# Side-chain replacements in a minibinder against a haloarchaeal HxlR-type protein

The target is an HTH hxlR-type domain-containing protein from Halobacteriales.

Target sequence: MHSAVDEVVCPKRSLEILDYLSEHDESNFSTIEDAVPTSSDVVTERLETLQEYGLVEREERSSRNVRYSLTQDGETFLTHLEEVDEFLQNSRGD

Starting binder sequence: QPPKSLRSFLKRVIRRLRRVDPALARKLRRIYNEYTGGGDDEDDDDEDDDDDDDDINKKLFRAFVKLIAENNPELGALFESLANAVQ

This is the structural model for those sequences.
């Protein structure tokens, strides 16, 4: 049995797509694909999974204008990743 | 700055943990190397293998989380918060 977090952090390019979207308010598919060097099928699959878990939203403004962005849950998830780094950086074991 | 890959994230955790909990850092490095085919150079590999095996990554992540929870409860709680942020 695997938890939902495994499906977000473990697949190839998944965190890279989240990181990209955290730095850009919204992006279309081709812009994401250019920024994340992998196949279109992988980008599609990752975006679908991230939407399934509520971290990314897809907005179809028209048939030729589809945009992807982080949800609030997606931003919160990335904040938790940063909190791990902050804990380790702020702890003074030596 | 969110990490760009699971393996980048885990390497950073190991590196920083060496100053906080060196015994745990050694255990985590051993596990990391066992799953990824490891090497000595911790900082020369900013490019994770682009085609990482998702099943290996899942086993690695689960092993990491379990060992952390057993050996460093404060860090374990942060990983639990991360897991709870995904439905």
């Amino acid at each position: 049995m695997h938890s939902a977090v495994d499906e977000v952090v473990c697949p190839k390019r998944s965190l890279e797509i989240l990181d990209y979207l955290s730095e850009h308010d919204e992006s279309n598919f081709s812009t994401i694909e250019d920024a994340v060097p992998t196949s279109s099928d992988v980008v599609t699959e990752r975006l679908e999974t991230l939407q399934e878990y509520g971290l990314v939203e897809r907005e179809e403004r028209s048939s030729r204008n589809v945009r992807y962005s982080l949800t609030q849950d997606g931003e919160t998830f990335l904040t938790h990743l940063e909190e791990v780094d902050e804990f380790l950086q702020n702890s003074r074991g030596d | 700055q969110p990490p760009k890959s699971l393996r980048s994230f885990l390497k950073r955790v190991i590196r920083r943990l060496r100053r906080v909990d060196p015994a745990l850092a050694r255990k985590l490095r051993r596990i990391y190397n066992e799953y990824t085919g490891g090497g000595d150079d911790e900082d020369d590999d900013d490019e994770d293998d682009d085609d990482d095996d998702d099943d290996i990554n899942k086993k690695l992540f689960r092993a990491f989380v379990k060992l952390i929870a057993e050996n460093n409860p404060e860090l374990g709680a942060l990983f639990e918060s991360l897991a709870n942020a995904v439905q």

All structures and changes in binding described here come from prediction, not from measurement.

## L17->Y

Each mutant is made from the template, the best design so far, and compared with it. In the starting binder, L17 of helix 1 lies against target L88.

Tyrosine here is predicted to destabilize the complex severely, and leucine stays. Y17 still touches L88 but finds no new partner. The contacts do not explain so large a loss, though a bulky ring with a hydroxyl may fit poorly in the leucine's space.

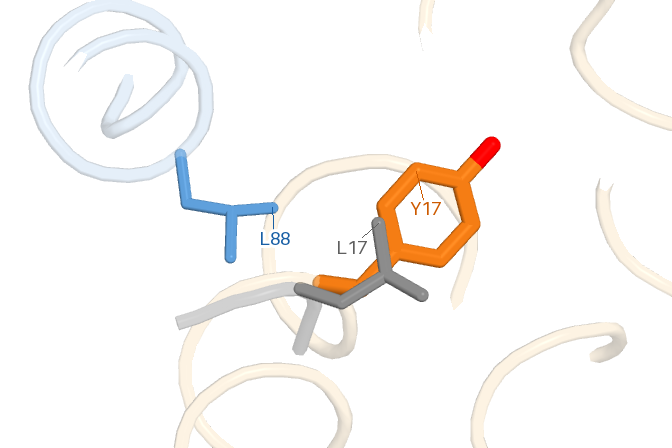
The L17->Y site beside target L88, with the old side chain in gray, the new one in orange and target residues in blue. Here and below, any dashes link polar atoms that lie close in one sampled model; only those that persist from model to model count as bonds in the text.

## R16->E and D50->A

Binder R16, in helix 1, forms a salt bridge with target D85 and rests on L88 and Q89. Binder D50, in helix 3, hydrogen-bonds through backbone to target K12 and pairs with R13.

The predicted effect is neutral, and the template stands. E16 retains the L88 contact but brings a negative charge near D85, while A50 only grazes its former partners. Binder R19 now reaches target R92. Neither salt bridge appears essential.

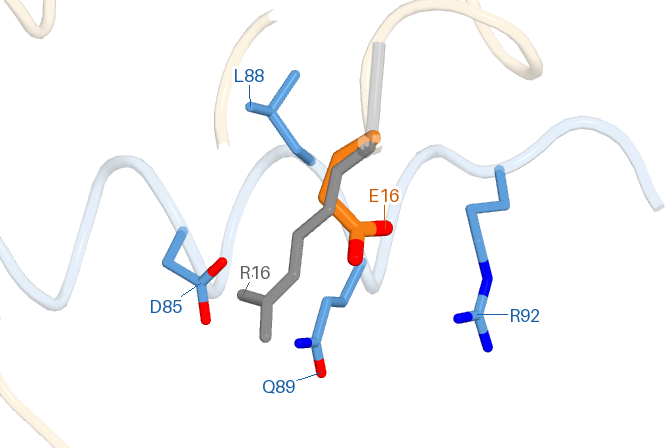
R16->E with target D85, L88, Q89 and R92.

## L6->R

L6, early in the binder's first helix, sits against target V9 and C10.

Arginine is predicted to diminish binding and is not adopted. It leaves both partners and merely brushes target R13 and E16, while binder F9 shifts from target V84 toward V9 and L15. A charged side chain is probably unsuited to this nonpolar patch.

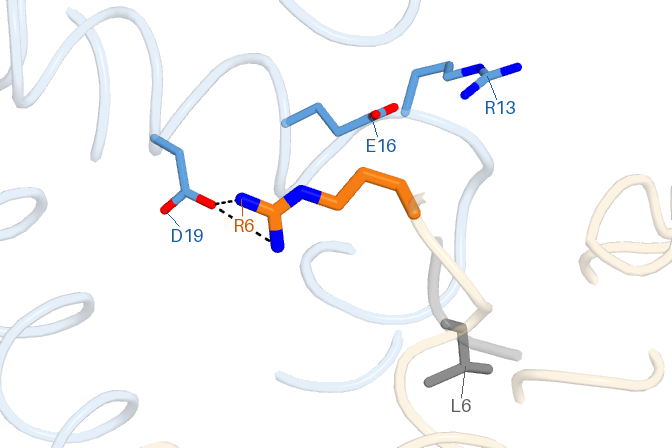
L6->R near target R13, E16 and D19, with the old binder superimposed on the new pose.

## L82->W

In helix 4 of the binder, L82 nestles among target F77, H80 and L81.

The predicted effect is strongly negative, so the template keeps its leucine. W82 holds the same partners, extends to target V5 and V9, and hydrogen-bonds to the F77 backbone, but binder V86 loses target V8. The indole may be too large for the site, making its extra contacts at the expense of the surrounding fit.

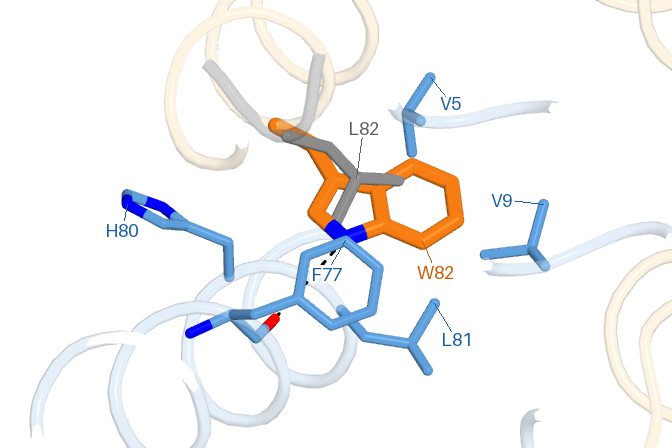
L82->W among target V5, V9, F77, H80 and L81.

## V20->I

Binder V20, in helix 1, touches target S91.

Predicted binding is essentially unchanged, and valine remains. Isoleucine keeps S91 and also reaches target L88. This edge of the interface seems to have room for another methyl group without rewarding it.

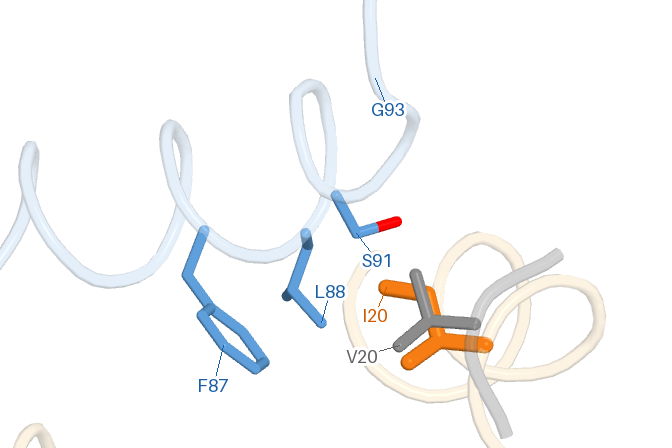
V20->I with target F87, L88, S91 and G93.

## N57->Q and L82->K

N57, in binder helix 3, lies against target C10 and hydrogen-bonds to its backbone. Binder L82 occupies the site formed by target F77, H80 and L81.

Together the replacements are predicted to destabilize the complex greatly, and both are dropped. The mutant has no reliable docked arrangement from which to read contacts. Lysine could be costly in a largely nonpolar site, and the longer glutamine could misplace the hydrogen bond, but their effects cannot be separated.

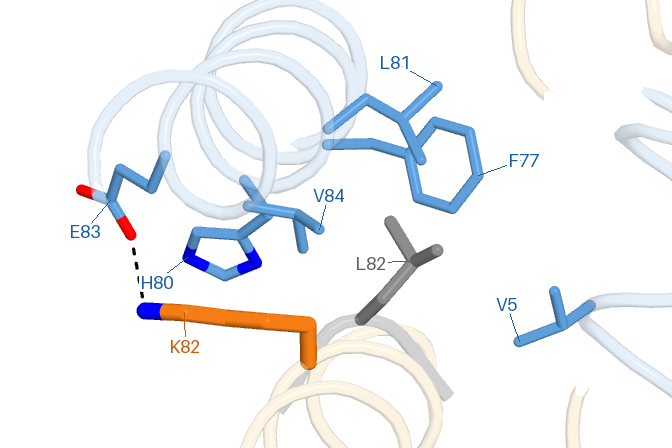
L82->K with target V5, F77, H80, L81, E83 and V84.

## F9->L and D54->S

Binder F9, in helix 1, contacts target L81 and V84. Binder D54, in helix 3, rests on target P11, hydrogen-bonds to the K12 backbone and forms a salt bridge with R46.

This mutant is predicted to bind about as well as the template, which is retained. L9 touches V84 and D85, whereas S54 makes only glancing contact with C10 and P11. Unless the replacements offset each other, the aspartate's polar interactions contribute little, perhaps because they scarcely repay the cost of shedding water.

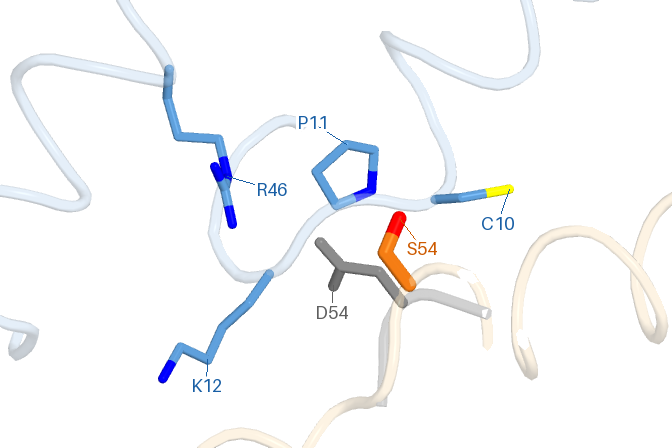
D54->S with target C10, P11, K12 and R46.

## K58->N and V86->L

K58, in binder helix 3, pairs with target E7 and lies along C10. V86, in the binder's C-terminal tail, is surrounded by target A4, V5, V8, Y53 and F77.

A large negative effect is predicted, and neither replacement is kept. N58 hydrogen-bonds to target D6 in place of the lysine's partners. L86 trades Y53 for L55, and neighboring binder A85 loses F77. The lost salt bridge, an overfilled pocket or both could be responsible.

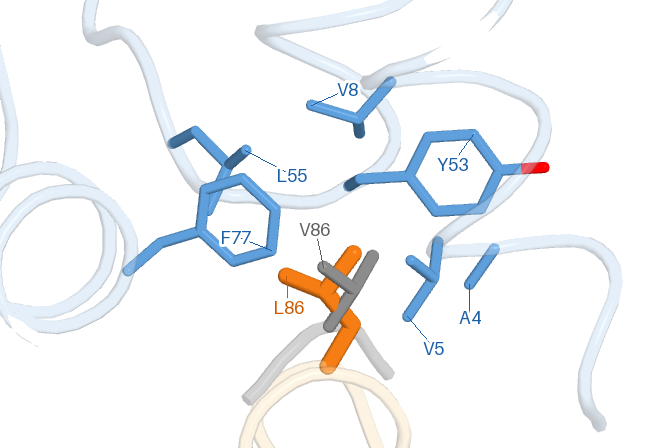
V86->L among target A4, V5, V8, Y53, L55 and F77.

## L78->M and A83->M

Both positions belong to binder helix 4, where L78 meets target V84 and F87, and A83 meets target V5.

The pair has no clear predicted effect and is set aside. Both methionines preserve the old contacts, and M78 adds target E83, while binder R12 loses its salt bridge with target D85. Flexible nonpolar chains seem to be accommodated here without improving the fit.

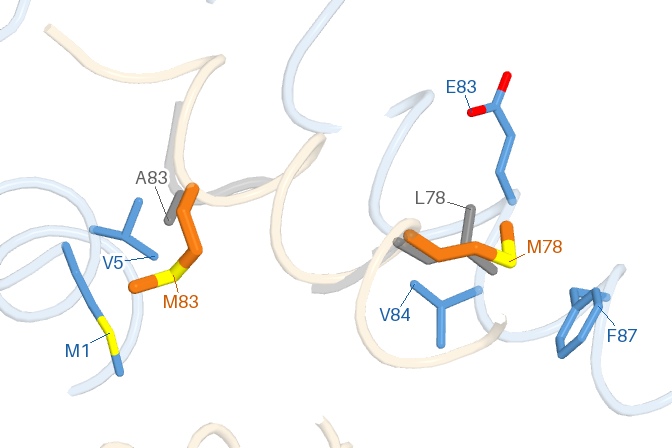
L78->M and A83->M with target M1, V5, E83, V84 and F87.

## D54->S and L75->F

Binder D54 engages target P11, K12 and R46, while L75, in helix 4, leans on target F87 and L88.

The combination is predicted to diminish binding, leaving the template in place. S54 again makes little contact. F75 adds target V84, and binder F61 loses target C10. Since the serine was tolerated alongside F9->L, suspicion falls on the bulkier ring at 75, although that replacement is not tested alone.

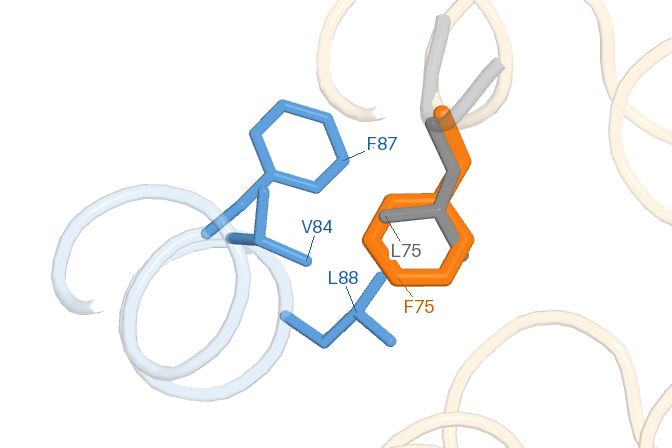
L75->F with target V84, F87 and L88.

## L6->Q

This mutant returns to binder L6 and its contacts with target V9 and C10.

The predicted effect is negative, and leucine is retained. Glutamine still reaches both residues, but the binder's N-terminal loop rearranges, and its F9 and R12 lose target V84 and D85, respectively. Taken with the arginine result, this suggests that position 6 needs a nonpolar side chain.

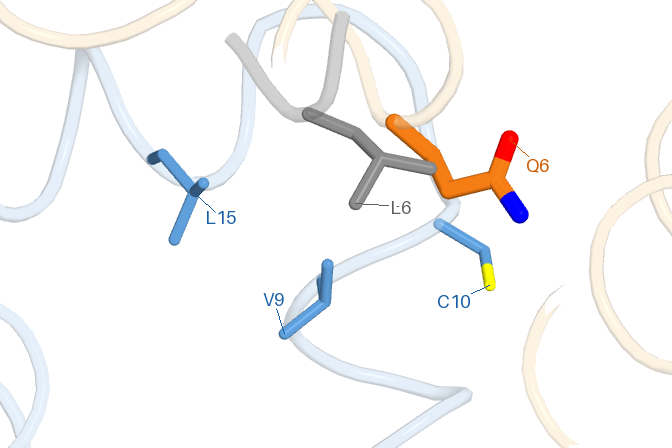
L6->Q with target V9, C10 and L15.

## R16->T and D50->M

In the template, binder R16 spans target D85, L88 and Q89, and binder D50 interacts with target K12 and R13.

These replacements are predicted to destabilize the complex and are not carried forward. T16 keeps only L88, and M50 hardly reaches K12. The same salt bridges were lost without evident penalty with R16->E and D50->A, so their absence alone does not explain the result. Threonine's low helix propensity might contribute.

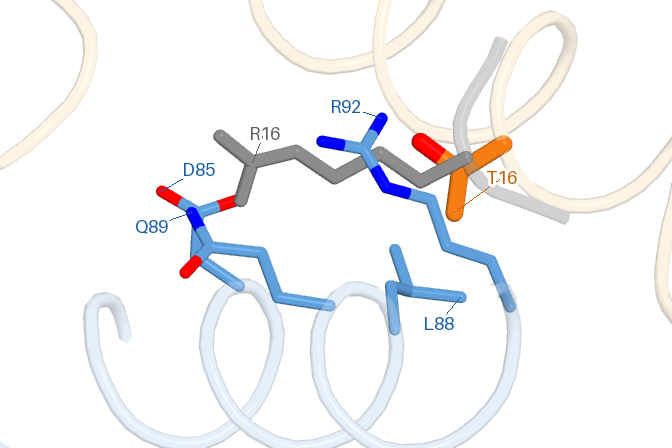
R16->T with target D85, L88, Q89 and R92.

## R16->M and L75->I

Binder R16 and L75 share target L88. The arginine also contacts D85 and Q89, and the leucine contacts F87.

Binding is predicted to diminish, so the template is unchanged. M16 covers L88 and Q89 but cannot form the salt bridge, while I75 keeps the leucine's partners. The cost may lie in the missing charge or in the different branching of isoleucine; this mutant does not distinguish them.

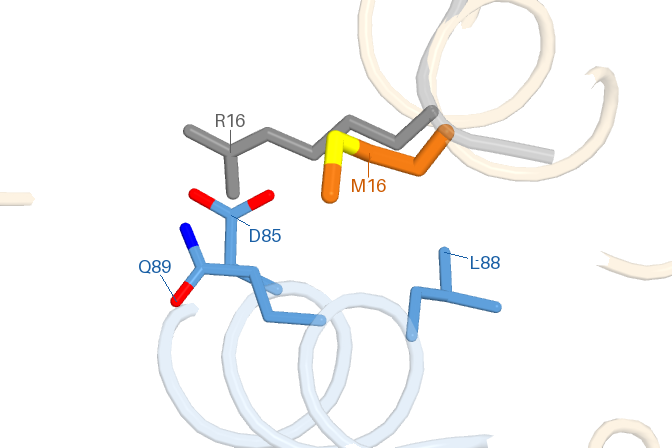
R16->M with target D85, L88 and Q89.

## P2->D and R19->Y

P2, in the binder's N-terminal loop, touches target L78. R19, in binder helix 1, has no persistent partner on the target.

The predicted effect is negligible, and neither replacement is taken up. D2 makes no lasting contact, whereas Y19 and binder V20 both meet target R92. These peripheral contacts may matter little, or the gain may cancel the loss.

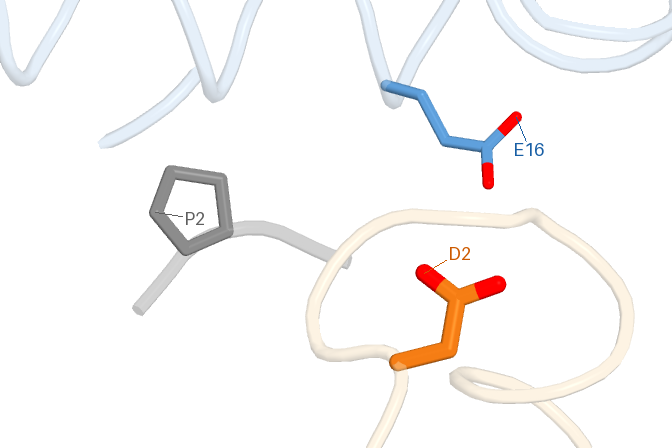
P2->D near target E16, with the old binder superimposed on the new pose.

## D54->Y

Binder D54 contacts target P11, the backbone of K12 and the charged group of R46.

Tyrosine is predicted to boost binding, and this mutant becomes the template. Y54 lies across target E7, C10 and P11 and hydrogen-bonds to E7. The aspartate's bonds to K12 and R46 disappear, and binder K58 moves from E7 and C10 to target D6. The ring probably buries surface that neither aspartate nor serine can cover, while its hydroxyl supplies a polar partner for the glutamate.

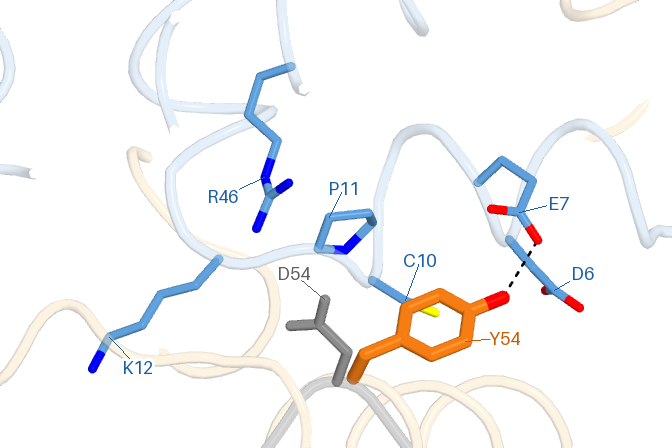
D54->Y with target D6, E7, C10, P11, K12 and R46.

## S81->N

S81, in helix 4 of the binder, only skims target H80.

Asparagine leaves predicted stability about where it was, so the template carrying Y54 stands. N81 makes fuller contact with H80, but that addition seems to be worth little by itself.

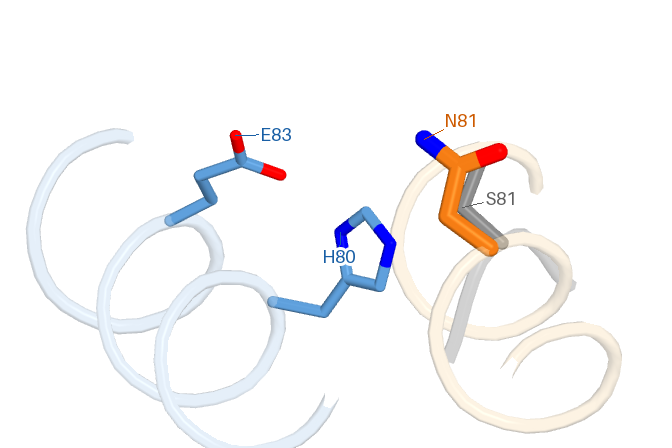
S81->N with target H80 and E83.

## R16->E and Y54->D

Binder R16 lies along target D85, L88 and Q89, forming a salt bridge with D85. Binder Y54 covers target E7, C10 and P11.

For this pair the predicted effect is negative, and the template keeps R16 and Y54. E16 touches only L88. D54 recovers its original partners, and binder K58 returns to target E7 and C10. Undoing the favorable tyrosine replacement could account for the loss, although a contribution from E16 cannot be excluded.

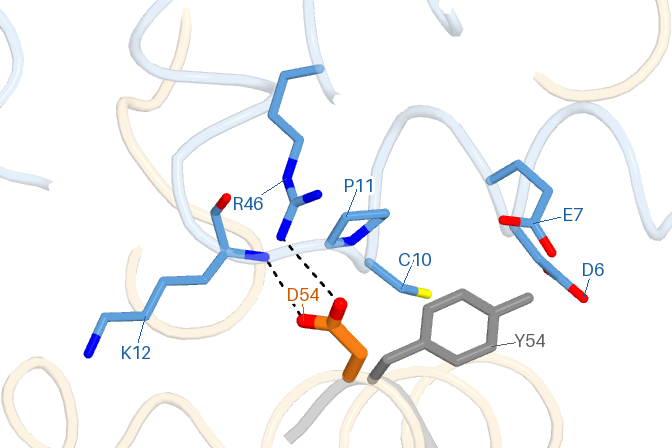
Y54->D with target D6, E7, C10, P11, K12 and R46.

## S81->N and L82->I

These are neighbors in binder helix 4. S81 is just within reach of target H80, and L82 sits among target F77, H80 and L81.

The pair is predicted to stabilize the complex, and both replacements enter the template. N81 rests on H80, and I82 keeps the leucine's partners. Elsewhere, binder K58 regains target C10 and binder A83 loses target V5. Because S81->N alone was neutral, the gain probably comes from isoleucine, by itself or in concert with asparagine. The contacts offer no clear reason, but the same volume with different branching may fit more closely.

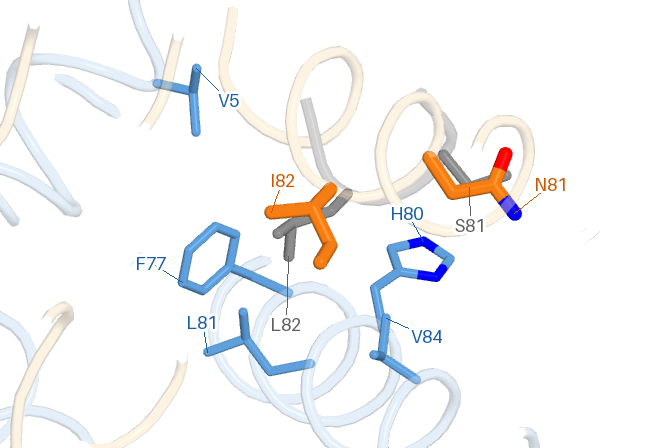
L82->I and S81->N with target V5, F77, H80, L81 and V84.

## V86->K

Binder V86 fills the pocket lined by target A4, V5, V8, Y53 and F77.

Lysine is predicted to diminish binding sharply, and valine is kept. K86 abandons all of these partners and lies against target D73 instead. Its charge is probably unwelcome in the hydrophobic pocket, and the new contact appears to be poor compensation.

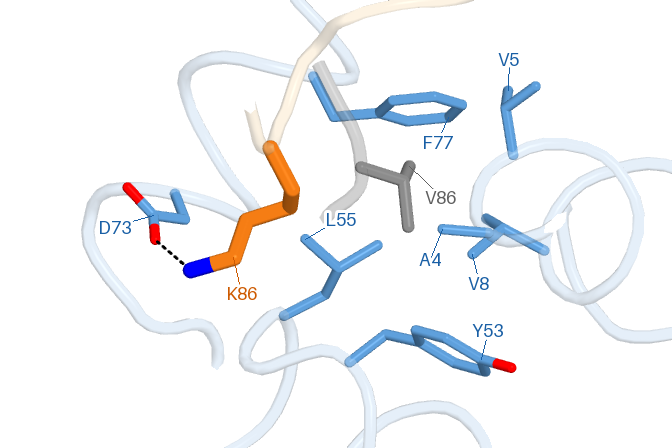
V86->K with target A4, V5, V8, Y53, L55, D73 and F77.

## What the target asks of a binder

The best design carries D54->Y, S81->N and L82->I. It is predicted to bind far better than the starting design, with a confidently modelled interface.

Final binder sequence: QPPKSLRSFLKRVIRRLRRVDPALARKLRRIYNEYTGGGDDEDDDDEDDDDDDYDINKKLFRAFVKLIAENNPELGALFENIANAVQ

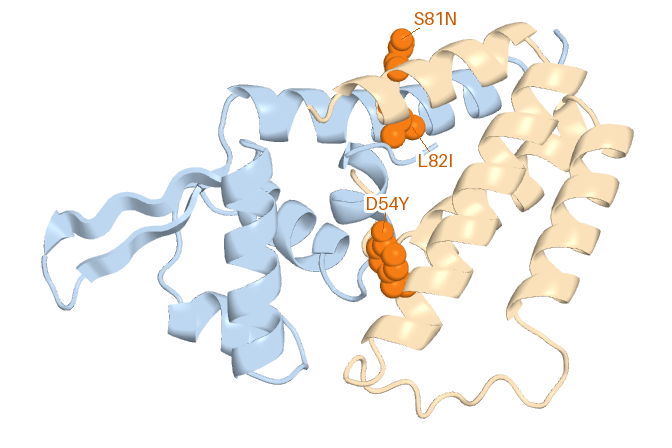
The final complex, with the target in pale blue, the binder in pale orange and the side chains that differ from the start as orange spheres.

The predictions favor closely fitted nonpolar side chains against the target's N-terminal segment and its C-terminal helix. Binder position 82 does best with isoleucine against target F77, H80 and L81, and position 86 with valine in the pocket of A4, V5, V8, Y53 and F77. Leucine is favored at 6, against target V9, and at 17, which starts out beside L88. Leucine is also the safer choice at 75, although its alternatives appear only in double mutants.

At binder position 54, the predictions favor tyrosine, which combines coverage of target C10 and P11 with a hydrogen bond to E7. The nearby binder residues N57 and K58, and R16 opposite target D85, are reasonable to keep, but their individual worth is unresolved. Positions 20 and 81 accept modest changes, as do 2, 9, 19, 78 and 83 in the combinations tried.

The changes to avoid are large aromatic rings at 17 and 82, polar or charged groups at 6, and lysine at 86 and probably at 82. Additional contacts and salt bridges are unreliable guides on this surface, where predicted binding seems to depend more on how well each side chain's shape and polarity match its site.